Student: The target is a flavin reductase-like domain-containing protein from Megasphaera, possibly just one domain of it. Its sequence is MIQASEYGKIFNDRLNKGAFLNTSNGQKANTMTVSWGSLGIMWGAPTVTIMVRQTRYSKENLNAVKAFTLSVPMDDSYKDALALCGSKSGRDTDKFAAAGITLQAPKTGIVPVIGGGPFLQLECSVVYERKMDLACLNPDEREKWYGDTEHTFYIGKINAVYTV

The starting design is a 78-residue minibinder with the sequence MSEEEIEERKERLREILKERGVQPPIRIKVLKDGYAVIFQFSEKGYLFYILDENNNVLKYKLVSSLEEAEELMEKEEQ

Modelled complex:
Amino acid sequence: MIQASEYGKIFNDRLNKGAFLNTSNGQKANTMTVSWGSLGIMWGAPTVTIMVRQTRYSKENLNAVKAFTLSVPMDDSYKDALALCGSKSGRDTDKFAAAGITLQAPKTGIVPVIGGGPFLQLECSVVYERKMDLACLNPDEREKWYGDTEHTFYIGKINAVYTV
Amino acid sequence: MSEEEIEERKERLREILKERGVQPPIRIKVLKDGYAVIFQFSEKGYLFYILDENNNVLKYKLVSSLEEAEELMEKEEQ
């Protein structure tokens, strides 16, 4: 059994400061900054939930390859990289070089992780995805966060979780 | 590059990947400035990577047969 609960405090303490969501179309990786999600148990297994705007290239990758990795910085050394990777611009093959980050082979998965560290790394397979129904969102939150598009929820089964 | 130098570089890469907890590659080819490697992640799933000397991923491709992965690897010896 994957021991994701061991890392719950790190995840909750760091996610709101940003994490790298890494995706792939099978030939080219992309990263984007996410700050919203949850770590939990669903379908009897450790899972992570993330939210991705429908207009991002990561959405296209997740349609093609049902896997992702999440690289959660464990200190503030990636603050500028997270800011750059959180922009609304489309796919940019220079994003890794511009942000000063690299990719490295994951332990077991099919999507690379951000190299270096310190990171909490999660390697995940997508087990659920659902476009948000804005009619189901509390009106105050809908007004505050959503003007022109909504997120898709992705729930990933955690296949490996570790620190580097 | 001599066969001895090639094998030494392969062993160095295997040690680095093992230290990082990465599954061992099923194929390694030493390149001028890095490596081509093949991992098997499932019965019919293979990952082809190009790594630099610092083991950063420069390119990769997900393929469904070992033959396709080996063809990609063979092209890197030009």

Where does it sit?

Tutor: On two stretches of the target. One runs from S24 to A29, strand residues with the loop G26, Q27 and K28 between them. The other is loop, from T102 to I110, plus P112. All structures and binding effects here are computed, and none is measured.

Student: The first design is R20Q/Q23D/L47V. Binder R20, in helix 1, hydrogen-bonds to target Q104 and the backbone of A105. Loop residue Q23 pairs backbones with target K107, and L47, in strand 3, rests on target I110. What happens?

Tutor: It ranks far worse than its parent, the best design so far, which here is the start. No reliable pose emerges, and the blame cannot be divided among the mutations.

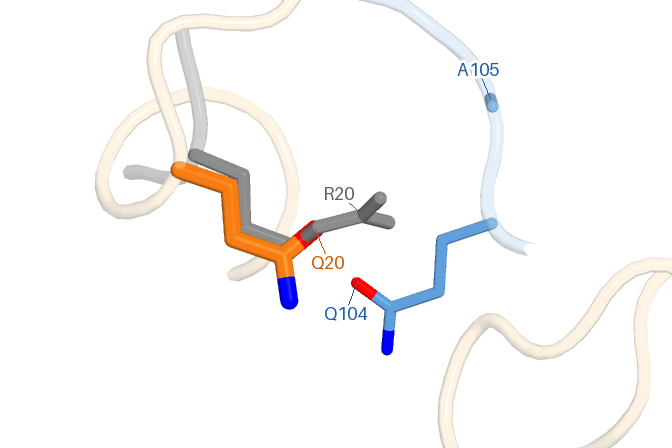
R20Q near target Q104 and A105, with the old side chain gray, the new one orange and target residues blue. Each close-up shows one of several predicted models, with close polar atoms joined by dashes; some don't hold up in repeat predictions, and the text doesn't count them.

Student: What about R20E alone, at that same arginine against Q104 and A105?

Tutor: It is predicted to weaken binding greatly, and the pose is uncertain. Glutamate is shorter, reverses the charge and cannot donate hydrogen bonds as arginine does, any of which might matter.

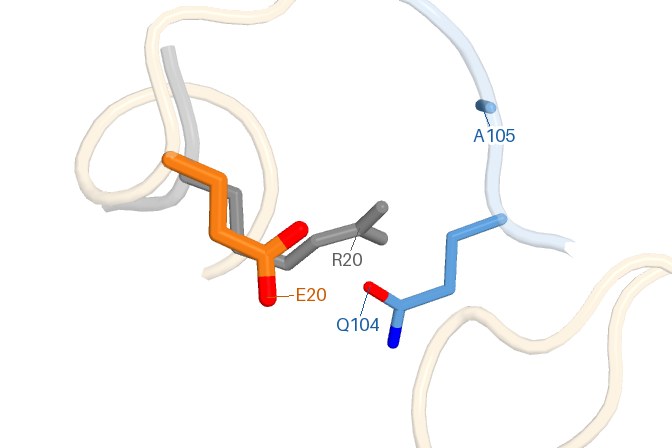
R20E beside target Q104 and A105.

Student: Binder L62, in strand 4, lies against target G26, and their backbones hydrogen-bond. How does L62P fare?

Tutor: The mutation is predicted to be very damaging, leaving no trustworthy pose. Proline lacks a backbone NH and fits strands poorly, so it probably disrupts that pairing.

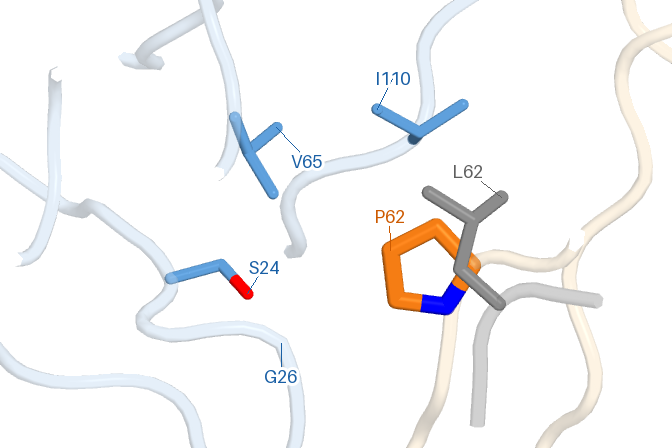
L62P with target S24, G26, V65 and I110.

Student: Next is L47Y/Y60W/K61H. L47 touches I110. In binder strand 4, Y60 hydrogen-bonds to target S24 and lies across S24, G26 through A29, and P112, while K61 leans on target Q27.

Tutor: Together they are predicted to destabilize the complex severely, and the binder cannot be placed with confidence. Larger rings at 47 and 60 may crowd the interface, but no mutation is isolated.

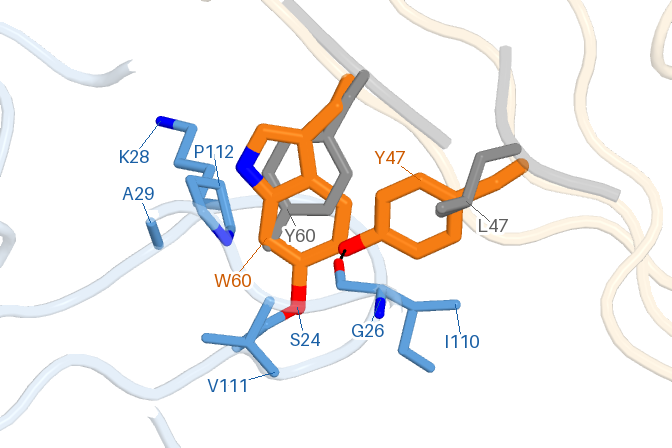
Y60W and L47Y among target S24, G26, K28, A29, I110, V111 and P112.

Student: And Q23E, where the binder's backbone pairs with K107?

Tutor: That ranks far worse, with no dependable pose. The contacts don't explain it, since glutamate can make the same backbone bond. A nearby lysine is evidently no guarantee that an acid will help.

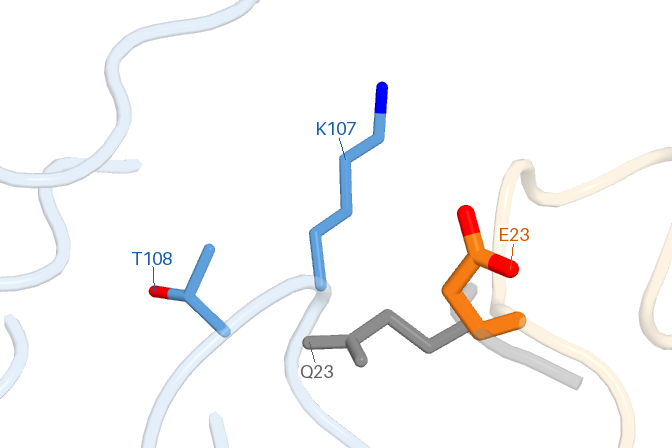
Q23E next to target K107 and T108.

Student: V22A/F41Y/V57A changes binder loops. V22 grazes target A105, P106 and K107, and F41 rests on I110. V57 contacts target L103 and Q104, pairing backbones with L103.

Tutor: The set is predicted to weaken binding sharply, and no convincing pose remains. Trimming the valines could cost packing, or the added hydroxyl could be awkward near I110. These possibilities cannot be separated.

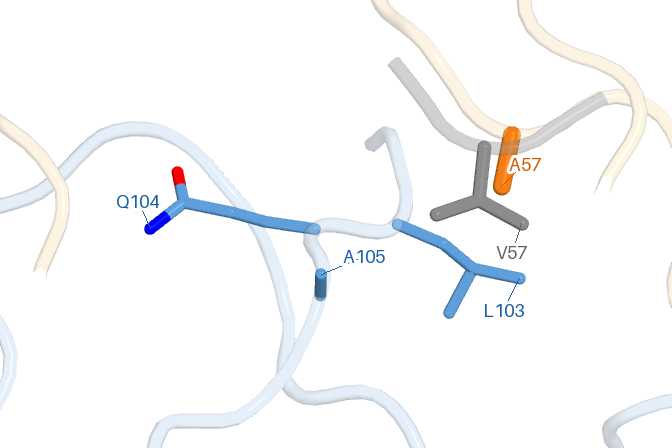
V57A with target L103, Q104 and A105.

Student: How about L47M/N56F/K61M? L47 meets I110, K61 meets Q27, and binder loop residue N56 touches and hydrogen-bonds to target T102.

Tutor: This design also ranks far worse and has no reliable pose. Phenylalanine cannot keep asparagine's side-chain hydrogen bonding, though either methionine may contribute too.

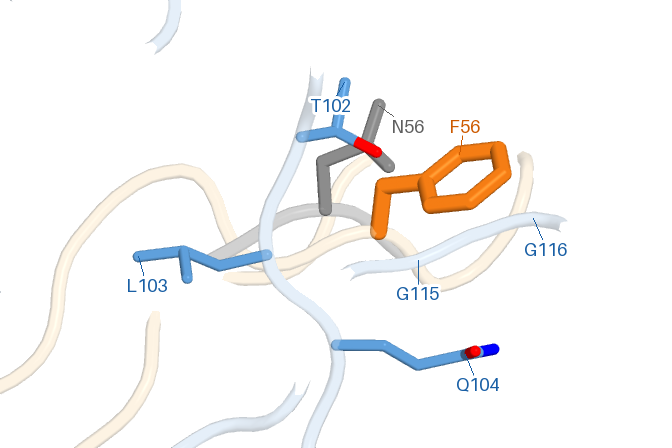
N56F near target T102, L103, Q104, G115 and G116.

Student: Y60D replaces the tyrosine that bonds to S24 and spans the G26 loop and P112. What is the result?

Tutor: A large predicted loss of binding, with the pose in doubt. Aspartate probably cannot cover the ring's broad footprint, and it may partly bury a charge.

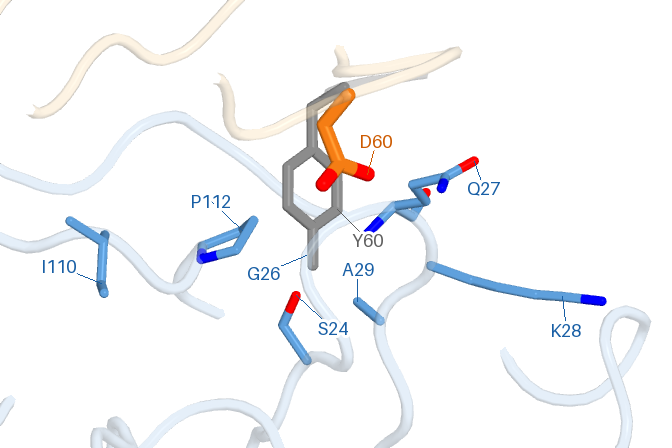
Y60D laid onto the parent's pose, with target S24, G26, Q27, K28, A29, I110 and P112.

Student: What does L47A do to the leucine resting on I110?

Tutor: It is predicted to be tolerated, ranking about level, so the start remains the parent. A47 only brushes target G109, and Q23 loses its backbone bond to K107. Meanwhile binder Y49 gains contact with target P106 and a hydrogen bond to the G109 backbone, and L62 reaches target V65. Those gains may offset the losses.

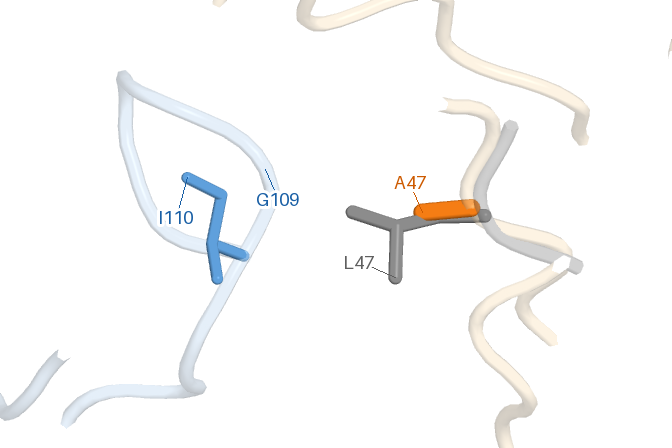
L47A beside target G109 and I110.

Student: Y60F removes the hydroxyl from the residue that bonds to S24 and covers the G26 loop and P112. How does it compare?

Tutor: It is predicted to strengthen binding and becomes the parent. The hydrogen bond disappears, but F60 still covers S24, G26 through A29, and P112. The ring seems to be what counts, and the hydroxyl may cost more to shield from water than its bond repays.

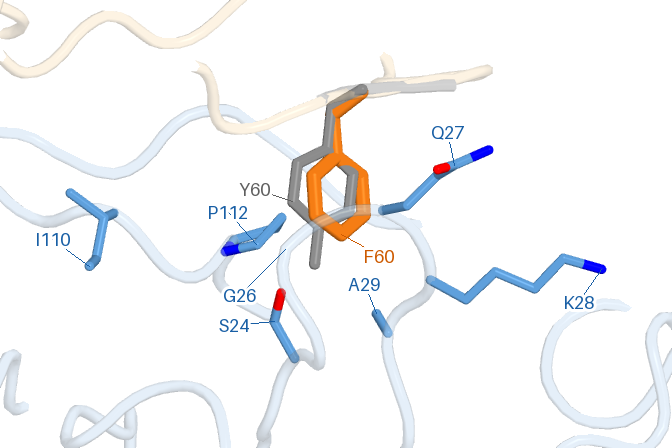
Y60F with target S24, G26, Q27, K28, A29, I110 and P112.

Student: On that parent, what about F41P, at the loop phenylalanine touching I110?

Tutor: It ranks worse and is dropped. P41 still touches I110, and Y49 gains contact with P106, so the contacts offer no clear cause. Proline's smaller surface or restricted backbone might be responsible.

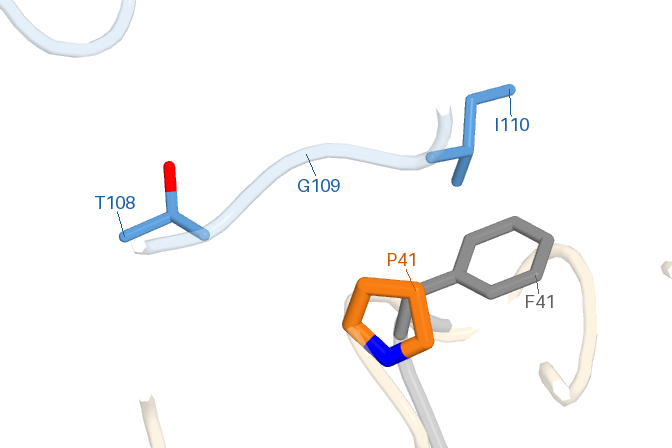
F41P near target T108, G109 and I110.

Student: V22F enlarges the valine that only skims A105, P106 and K107. What follows?

Tutor: It is predicted to destabilize the complex markedly. F22 does press against those residues, V57 gains contact with A105, and the R20 backbone bonds to K107, but R20 loses its bond to Q104. The bulky ring may force a poorer fit along this loop despite the added contacts.

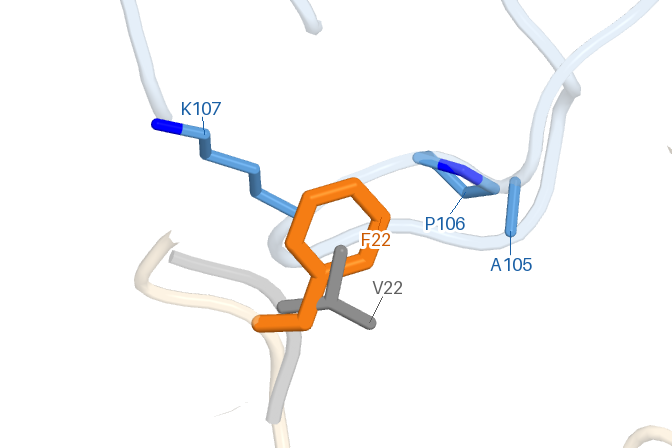
V22F against target A105, P106 and K107.

Student: Now F41P/Y49M/N56T. F41 rests on I110, and Y49, in strand 3, on A105. In this parent N56 touches T102 and hydrogen-bonds to both T102 and Q104.

Tutor: The combination is predicted to be advantageous and becomes the parent, retaining Y60F. P41, M49 and T56 stay against I110, A105 and T102, respectively. The hydrogen bonds from 56 vanish, as does R20's to Q104, while L47 gains P106 and L62 gains I110. Closer nonpolar packing may outweigh the lost bonds. Since F41P alone ranks worse, the benefit presumably comes from Y49M, N56T or an interplay among the mutations.

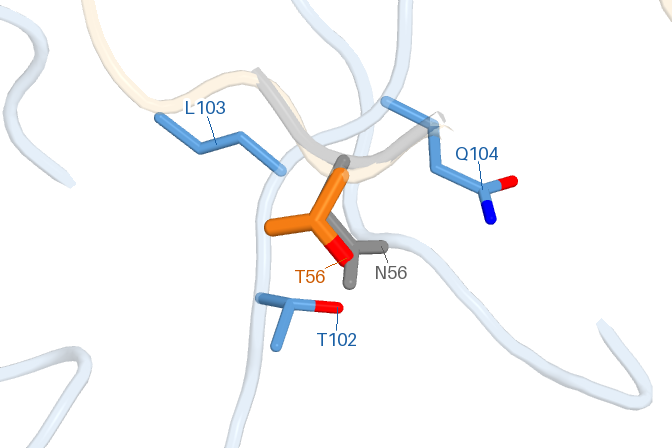
N56T with target T102, L103 and Q104.

Student: Binder loop residue N55 is at the fringe of L103 and Q104. What does N55Q do?

Tutor: Predicted binding is essentially unchanged, and the parent stays. Q55 makes the same glancing contact, so the extra methylene probably finds nothing to grip.

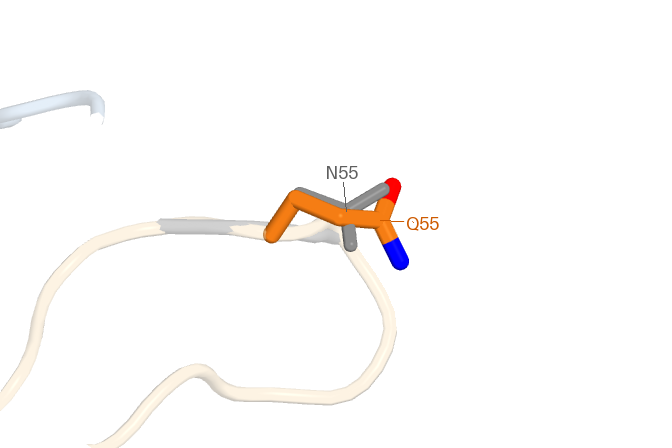
N55Q, with no target residue close enough to be drawn.

Student: And F60I, at the ring spread over S24, the G26 loop, A29 and P112?

Tutor: It ranks far worse. I60 keeps only Q27 and K28, and a new hydrogen bond from Q23 to the G109 backbone does not compensate. Being hydrophobic appears insufficient here, as branched isoleucine lacks the ring's reach and flat face.

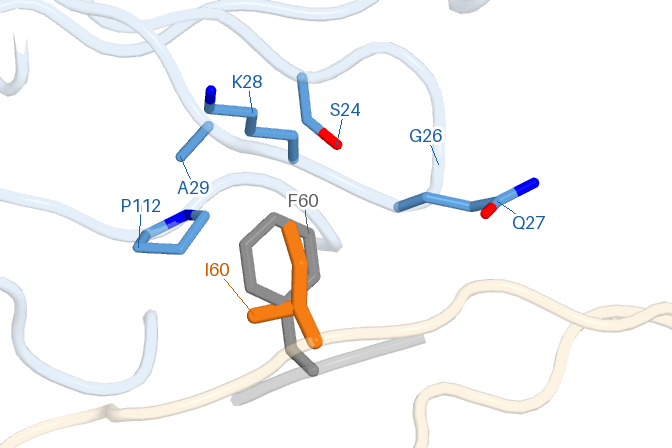
F60I with target S24, G26, Q27, K28, A29 and P112.

Student: Which design is best overall?

Tutor: F41P/Y49M/N56T/Y60F, which ranks far better than the start and has a confidently predicted interface. Its sequence is MSEEEIEERKERLREILKERGVQPPIRIKVLKDGYAVIFQPSEKGYLFMILDENNTVLKFKLVSSLEEAEELMEKEEQ

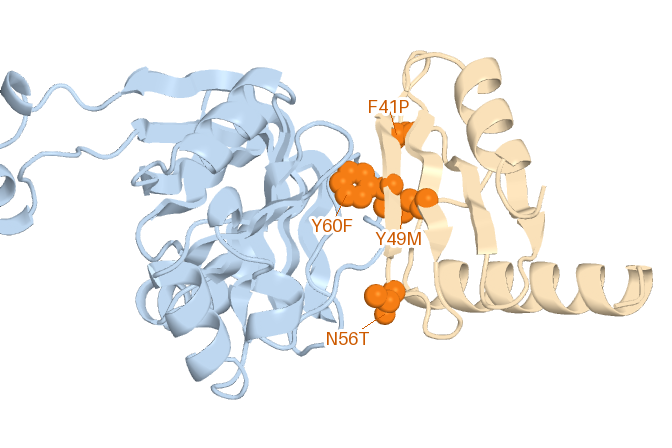
The whole final complex, with the target pale blue, the binder pale orange and side chains that differ from the start as orange spheres.

Student: So what does this target want from a binder?

Tutor: The predictions favor a flat aromatic ring at binder 60, phenylalanine over tyrosine, covering target S24 through A29 and P112. They keep backbone pairings from binder Q23 to K107, V57 to L103 and L62 to G26, with K61 alongside Q27.

Nonpolar side chains suit the target's longer loop, with binder F39 and M49 on A105, L47 on P106, and P41, L47 and L62 around I110, though 47 tolerates alanine in the starting design. T56 sits on T102. P41, M49 and T56 are supported only as a set, and position 55 accepts either amide.

The predictions disfavor aspartate or isoleucine at 60, proline at 62, phenylalanine at 22, and glutamate at 20 or 23. Both improvements give up hydrogen bonds while keeping or extending packing, which suggests that fit matters more here than side-chain hydrogen bonding.